A nanobody interface with an ATP synthase delta/epsilon subunit domain

The starting design is a 124-residue nanobody that sits against strands and loops of its target, using all three complementarity-determining regions (CDRs) and part of its framework. The target is an ATP synthase F1 complex delta/epsilon subunit N-terminal domain-containing protein from Eubacteriales. All structures and binding outcomes described here are computed, and none has been measured.

The target sequence is: MLDRLTLTILTADKRFYQGDVKRINITNKEGILEILPNHIPLITTVIPSVTRFVDIEGKEHRLFTSAGIIRVKKGQVDLLCEDSKWVDNQ

The starting nanobody sequence is: QVQLQESGGGLVQAGESLRLSCAASGGTFSDYVMGWFRQAPGKEREFVASISISGIPTYAMDFVKGRFTISRDNSKNTLYLQMNSLKPEDTAVYYCAAIYVGGLGTLEGIRTYWGQGTQVTVSS

The two are predicted to dock like this:
């Protein structure tokens, strides 16, 4: 049983984020989906939206993510989009 | 394929409201995720809001503190943005976007179509 996810967010030209997180919420074309550490394998598209994750210290992070692809496998979450920008940072 | 035309922009005073519309033609409107972006002079285009094919909205946090509402009417092939309590900082060209996200989960299957934009100017 995994107690965290390894999250990687890639944009077209850089690795936007990498770190361990407790959970991530994404938006696909149907609606909002929460990914927890033992989530079954998943590949789906994401839409332009505000993506949220909670780090291992319990802090919530919010970022804009453009349309892209998310892959979940064995506690690893890879999100690939063209562009991203932090929302909660000044 | 899909073609988008925004309307409803204009000059307003701070505190007033505007409703933007985006008329879509060509293609099946209900298959598109729809969104609004904006760009002020000299700044990068920024996300405002999007709405899923089933009508679930998402908003940018910094300037959507309950002031903006995105909606869609699939029977009229039209996307809306209701903008209340407008501020000078909302002055920008507002762009409609239609995003096709195929069921195969590939980047090559994602296509984004843009309107030409409508100007919103908020004076103090």
């Amino acid at each position: 049983m995994l107690d965290r996810l390894t999250l990687t967010i890639l944009t077209a030209d850089k690795r936007f984020y990498q770190g361990d997180v407790k959970r991530i919420n994404i938006t696909n074309k149907e609606g909002i989906l929460e990914i927890l550490p033992n989530h079954i394998p998943l590949i789906t598209t994401v839409i332009p939206s505000v993506t949220r994750f909670v780090d291992i210290e319990g802090k919530e992070h919010r970022l804009f993510t453009s349309a892209g692809i998310i892959r979940v496998k064995k506690g690893q979450v890879d999100l690939l989009c063209e562009d991203s920008k932090w929302v909660d940072n000044q | 394929q899909v073609q988008l035309q925004e309307s409803g922009g204009g000059l307003v005073q701070a505190g007033e409201s505007l409703r933007l519309s985006c008329a879509a033609s060509g293609g099946t409107f209900s298959d598109y995720v729809m969104g609004w972006f904006r760009q002020a002079p000299g700044k990068e285009r920024e996300f405002v809001a999007s709405i899923s094919i089933s009508g679930i909205p998402t908003y940018a946090m910094d300037f959507v503190k309950g002031r903006f509402t995105i909606s869609r009417d699939n029977s009229k092939n039209t996307l809306y943005l209701q903008m209340n309590s407008l501020k000078p900082e909302d002055t920008a060209v507002y762009y409609c976007a239609a995003i096709y996200v195929g069921g195969l989960g590939t980047l090559e299957g994602i296509r984004t179509y843009w309107g030409q934009g409508t100007q919103v100017t908020v004076s103090s």

Residues are numbered sequentially along each chain, without an antibody numbering scheme. The nanobody's Phe37, Phe47, Ser50 and Ile99 gather around target Pro48, while CDR2 follows the target from Lys29 to Ile32. CDR3 also covers the stretch from Ala67 to Ile69, and framework Glu44 forms a salt bridge with target Lys85. Each round makes one substitution in the nanobody and compares the result with the parent, the best design so far.

Round 1 makes Thr106Phe in CDR3, where the threonine only grazes target Ile69. The variant is predicted to bind more weakly, and the parent is kept. No reliable pose emerges, so the contacts cannot explain the loss, although the ring may be too bulky for this position.

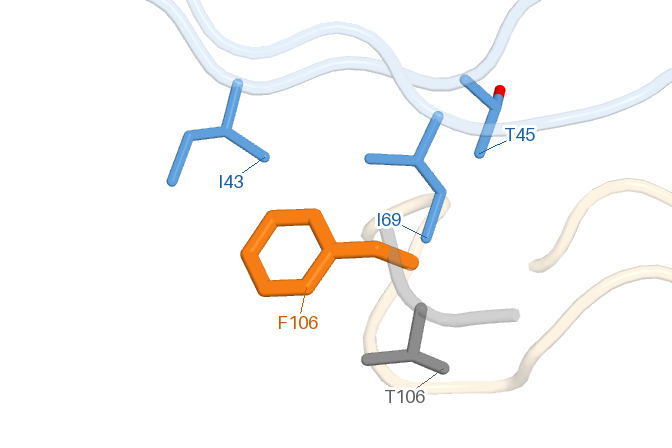
Thr106Phe, with the old side chain in gray, the new one in orange and target Ile43, Thr45 and Ile69 in blue. In every panel, a dashed line is a polar contact in that particular model; the text follows the consensus of the predictions, so the two can differ.

Round 2 tries Val33Ile in CDR1, at a valine resting against target Lys29 and Ile47. This is predicted to be severely damaging and is discarded. The variant cannot be placed with confidence. So large a cost for one added carbon suggests that valine already fills the available space.

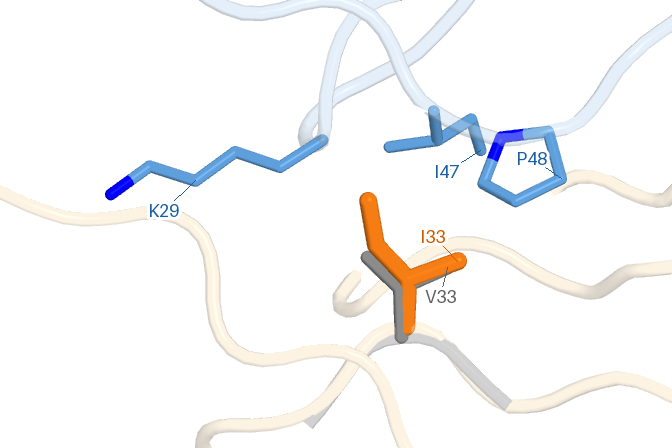
Val33Ile laid onto the parent's pose, beside target Lys29, Ile47 and Pro48.

In round 3, Thr106Met replaces the threonine at the edge of target Ile69. The design is predicted to bind more weakly and is set aside. Methionine makes only the same marginal contact, while nanobody Val101 loses its packing against target Lys29. The longer side chain may disturb CDR3 without offering anything in return.

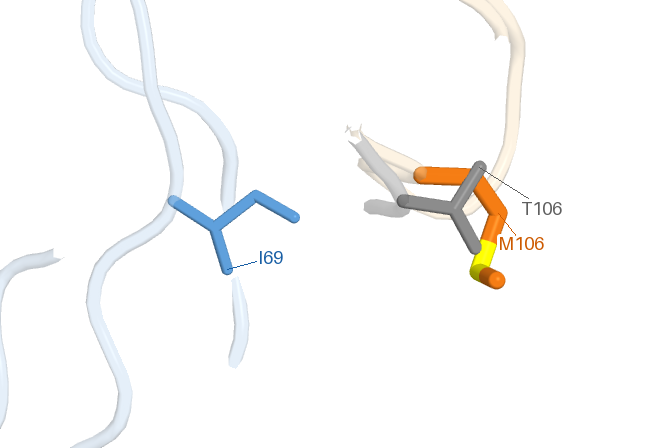
Thr106Met beside target Ile69.

Round 4 introduces Gly105Leu at a CDR3 glycine lying just within reach of target Ile43, Thr45 and Ile69. The substitution is predicted to be advantageous, and this design becomes the parent. Leucine packs against both isoleucines, probably burying a hydrophobic patch that glycine, having no side chain, leaves uncovered.

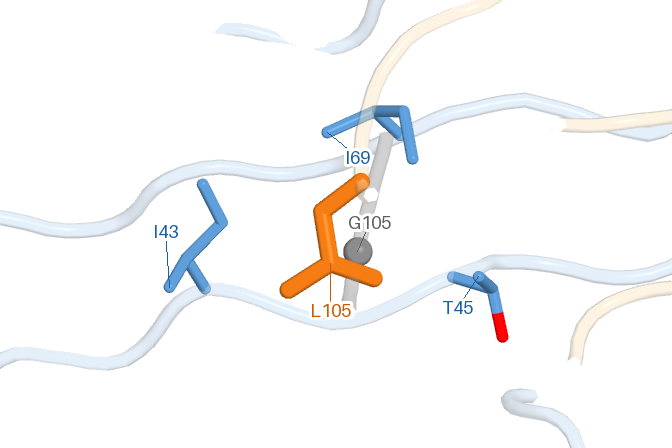
Gly105Leu with target Ile43, Thr45 and Ile69.

Round 5 tests Ile53Gly in CDR2. The isoleucine lies against target Lys29 and Glu30 and shares a backbone-to-backbone hydrogen bond with Lys29. The change is predicted to be tolerated, with binding about the same, and the parent stays. Glycine makes no persistent contact, nanobody Val33 and Val101 come away from target Lys29, and Phe37 leaves target Pro48. The contacts do not explain why these losses cost so little.

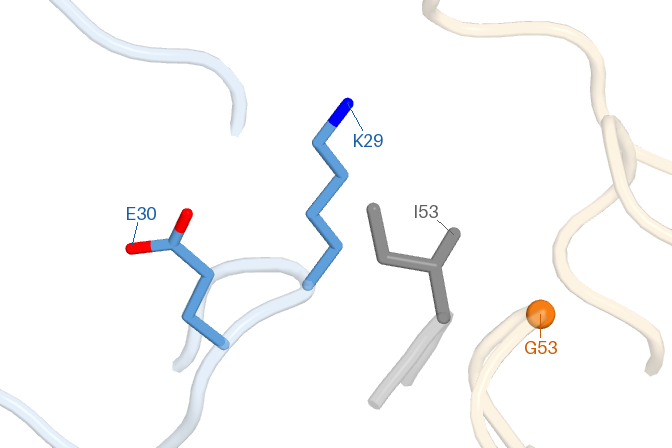
Ile53Gly with target Lys29 and Glu30.

In round 6, Val33Phe puts a ring where the valine meets target Lys29 and Ile47. The variant is predicted to bind far more weakly and is dropped. Its pose is uncertain, but the result agrees with Val33Ile in suggesting a tight size limit, whether the added bulk is aliphatic or aromatic.

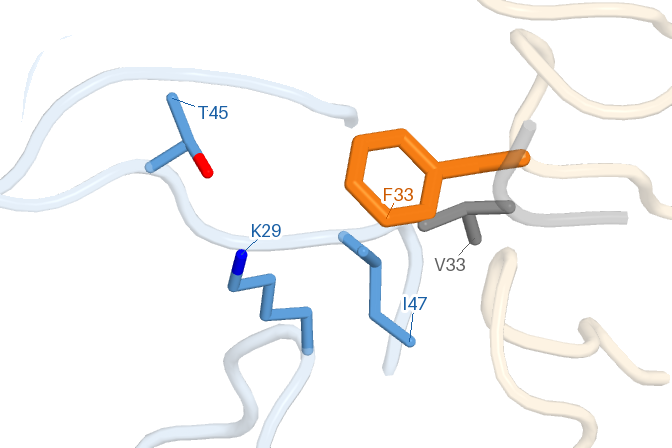
Val33Phe with target Lys29, Thr45 and Ile47.

Round 7 makes Thr58Ser at a framework position that contacts target Ser49. The design is predicted to bind more tightly, making Gly105Leu + Thr58Ser the parent. Serine keeps the Ser49 contact and adds a hydrogen bond to the backbone of target Val50, although nanobody Leu105 no longer packs against target Ile69. Removing the methyl group plausibly frees the hydroxyl to turn toward the target strand.

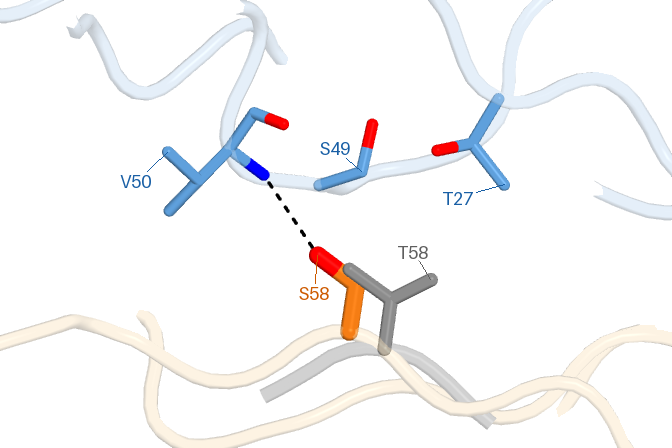
Thr58Ser with target Thr27, Ser49 and Val50.

Round 8 applies Thr106Met to this parent, in which the threonine still only brushes target Ile69. Here it is predicted to be severely damaging, and threonine is retained. Methionine now packs against Ile69, but neighboring Leu107 loses its contact with target Leu80. In both methionine variants another CDR3 contact gives way, which suggests that the loop cannot take extra bulk at position 106 without shifting.

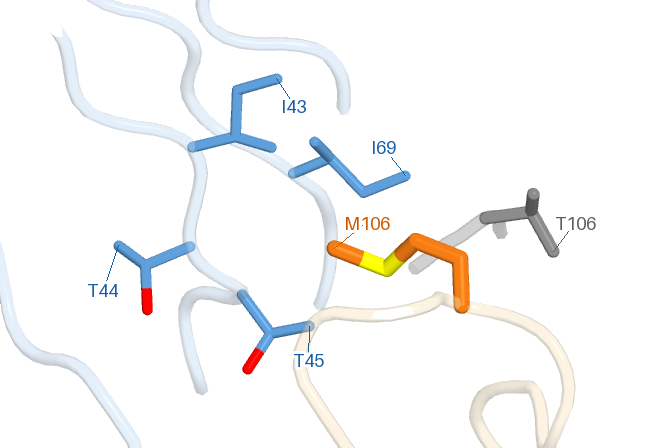
Thr106Met with the parent laid onto the new pose, showing target Ile43, Thr44, Thr45 and Ile69.

Round 9 examines Ser50Leu in CDR2, where the serine hydrogen bonds to the backbone of target Pro48. The variant is predicted to bind much more weakly and is not carried forward. There is no dependable pose to inspect. Leucine lacks a hydroxyl and is considerably larger, so it may both remove the bond and crowd the residues around the proline.

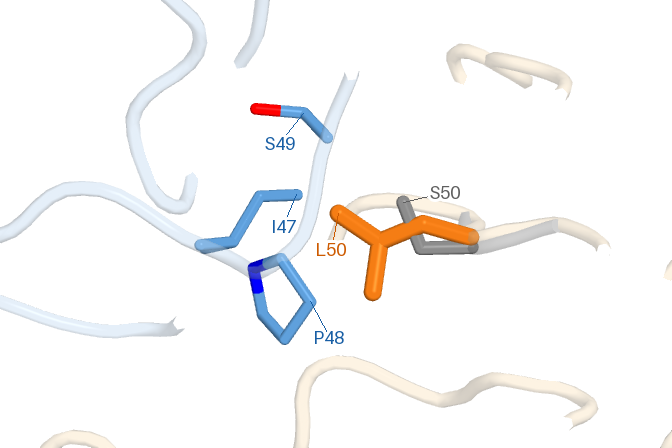
Ser50Leu laid onto the parent's pose, beside target Ile47, Pro48 and Ser49.

Round 10 is the reversion Leu105Gly, removing a side chain that rests on target Ile43. It is predicted to be damaging, so leucine stays. Glycine again makes only glancing contact with target Ile43, Thr45 and Ile69. Leucine thus appears to remain useful alongside Ser58, probably because covering Ile43 is worthwhile even without packing against Ile69.

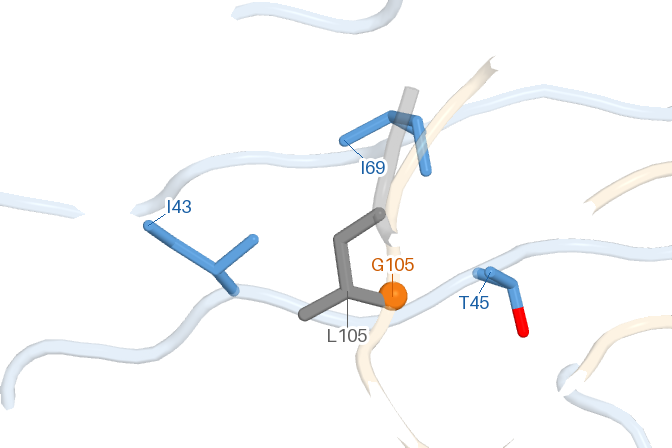
Leu105Gly with target Ile43, Thr45 and Ile69.

In round 11, Ser54Asp alters a CDR2 serine that hydrogen bonds to the backbone of target Glu30. The design is predicted to bind more weakly, leaving the parent unchanged. Aspartate lies against Glu30 but does not make the bond. The likely cost is an uncompensated loss of hydrogen bonding, perhaps compounded by bringing two acidic side chains together.

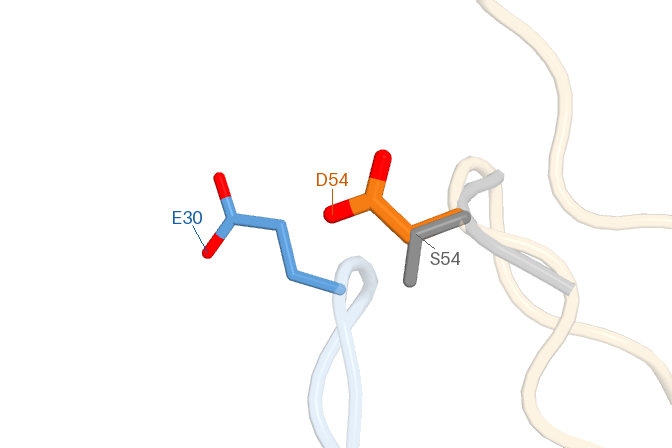
Ser54Asp beside target Glu30.

Round 12 tries Ile56Lys, at a CDR2 isoleucine covering target Gly31 and Ile32. The substitution is predicted to be damaging and is rejected. Lysine keeps only the Gly31 contact, and nanobody Ile53 stops packing against target Glu30. A flexible chain with a charged tip is probably a poorer partner for the nonpolar Ile32 than a branched hydrocarbon is.

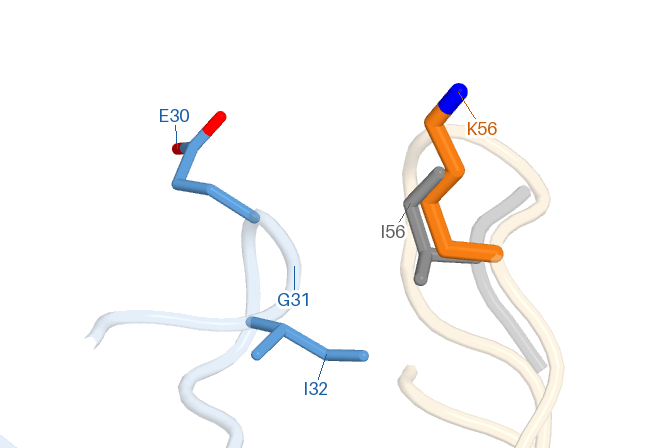
Ile56Lys with target Glu30, Gly31 and Ile32.

Round 13 repeats Ile53Gly, now with Ser58 present. The isoleucine still contacts target Lys29 and Glu30 and makes its backbone bond to Lys29. This time the variant is predicted to bind far more weakly, and the parent is kept. Glycine again has no stable contact, and nanobody Phe37 again leaves target Pro48. Nanobody Ser52 gains a contact with Lys29 but loses both its packing against Glu30 and its hydrogen bond to that residue's backbone. Ile53 may help hold CDR2 in place in this parent, and the contrast with round 5 warns that tolerance need not transfer between closely related designs.

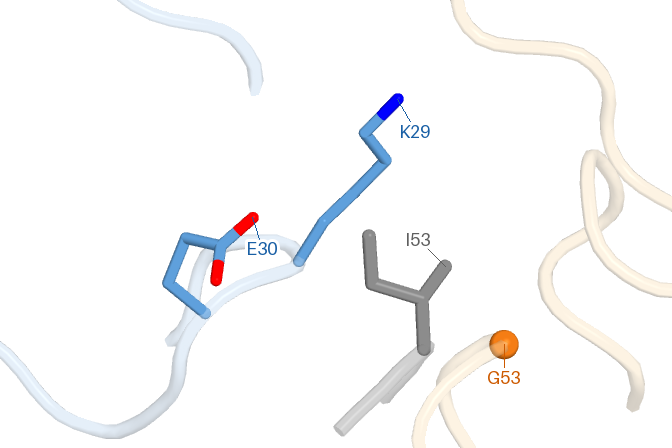
Ile53Gly beside target Lys29 and Glu30.

In round 14, Ile53Arg places a positive charge where the isoleucine meets target Lys29 and Glu30. The change is predicted to be damaging and is not adopted. Arginine preserves the backbone bond and the packing with Lys29, and forms a salt bridge with Glu30. Its charge also sits close to that of Lys29, however, and the repulsion may outweigh the new pairing.

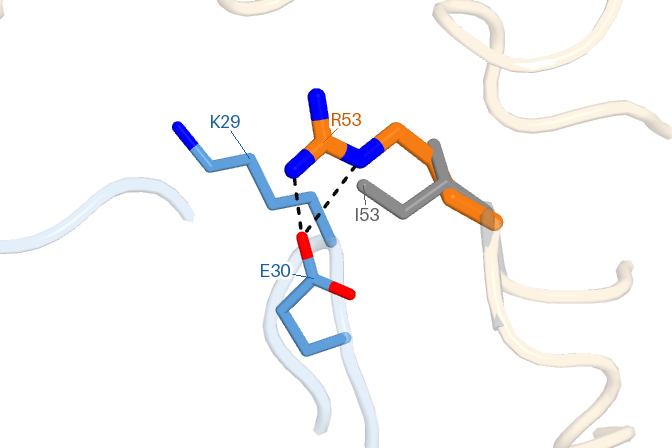
Ile53Arg with target Lys29 and Glu30.

Round 15 makes Ser54Tyr, replacing the serine bonded to the backbone of target Glu30. The variant is predicted to bind much more weakly, and serine remains. Tyrosine leans against Glu30 without forming the hydrogen bond. Its hydroxyl, at the far end of a rigid ring, is presumably too distant to take over, and the packing does not appear to make up the difference.

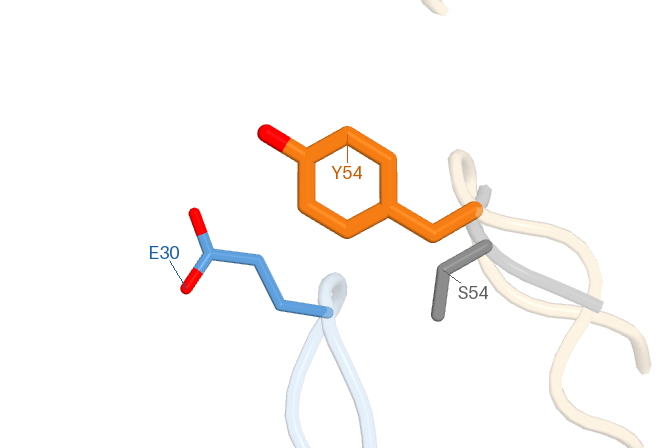
Ser54Tyr beside target Glu30.

Round 16 tests Leu107Tyr in CDR3, where the parent's leucine contacts target Leu80. The substitution is predicted to be damaging, and the parent stands. Tyrosine reaches target Gly68 and Cys81 as well as Leu80, so lost contact does not account for the result. A flat ring with a polar tip may fit this largely nonpolar site less well than leucine.

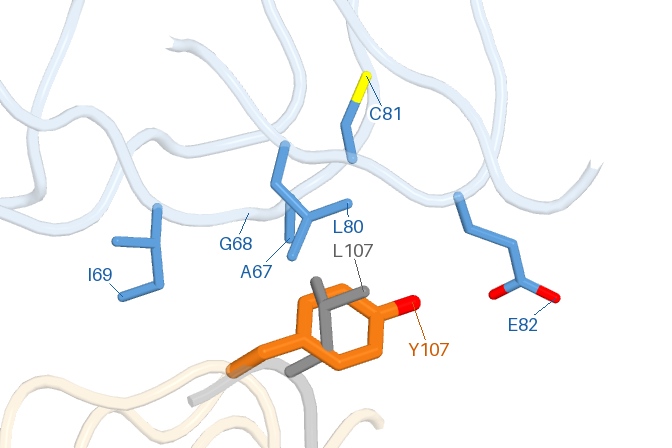
Leu107Tyr with target Ala67, Gly68, Ile69, Leu80, Cys81 and Glu82.

In round 17, Ile99Leu exchanges the CDR3 isoleucine on target Pro48 for its isomer. The design is predicted to bind more weakly and is set aside. Leucine contacts target Ile47 and Ala67 in place of the proline. Since size and hydrophobicity hardly change, the position of the branch probably matters, with isoleucine better shaped to meet Pro48.

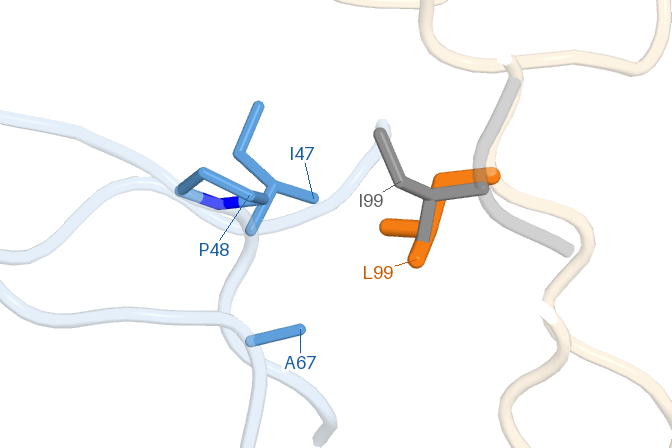
Ile99Leu with target Ile47, Pro48 and Ala67.

Round 18 introduces Ser54Arg at the serine that hydrogen bonds to the target's Glu30 backbone. It is predicted to be tolerated, with no clear gain, so the parent is retained. Arginine gives up that bond but packs against Glu30 and forms a salt bridge with it. This attraction plausibly supplies the compensation that aspartate and tyrosine lack.

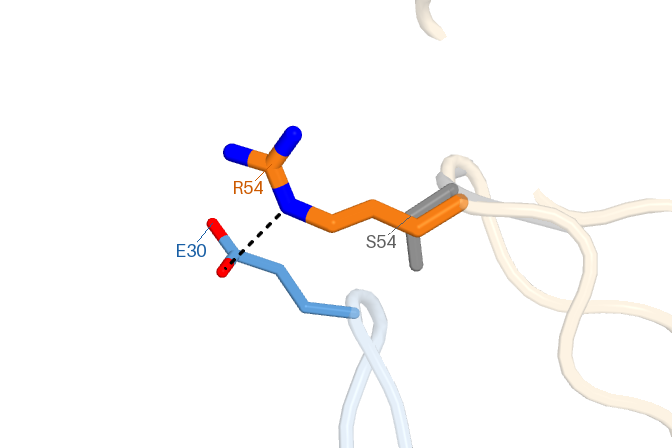
Ser54Arg beside target Glu30.

The best design overall is Gly105Leu + Thr58Ser. It is predicted to bind far more tightly than the starting nanobody, and its interface is modelled with confidence.

Its sequence is: QVQLQESGGGLVQAGESLRLSCAASGGTFSDYVMGWFRQAPGKEREFVASISISGIPSYAMDFVKGRFTISRDNSKNTLYLQMNSLKPEDTAVYYCAAIYVGGLLTLEGIRTYWGQGTQVTVSS

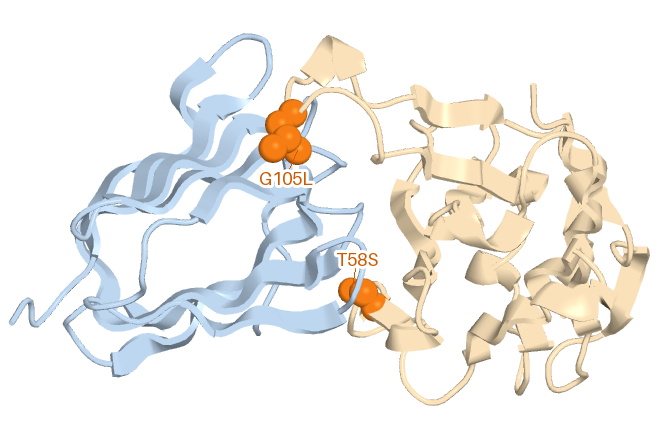
The whole final complex, with the target in pale blue, the nanobody in pale orange and the side chains from Gly105Leu + Thr58Ser as orange spheres.

The predictions favor a binder that fits closely around two target loops. At target Pro48, the nanobody supplies the rings of Phe37 and Phe47, a small hydrogen-bonding serine at position 50, and isoleucine in preference to leucine at 99. Along target Lys29 to Ile32, the favored binder residues are a compact valine at 33 and isoleucines at 53 and 56, with Ser52 and Ser54 bonding to the Glu30 backbone. Position 54 appears to need a favorable polar interaction with Glu30, which an arginine salt bridge can also provide. The predicted gains come from a leucine at 105 that covers target Ile43 and a serine at 58 that reaches the backbone of target Val50.

The same predictions argue against larger side chains at binder positions 33, 50 and 106, positive charge at 53 or 56, aspartate or tyrosine at 54, and tyrosine in place of the leucine at 107 that meets target Leu80. Glycine at 53 is also disfavored once Ser58 is present. An added contact is often not enough on this target: the modelled improvements cover an open hydrophobic patch or add a backbone hydrogen bond while leaving the fit around both loops intact.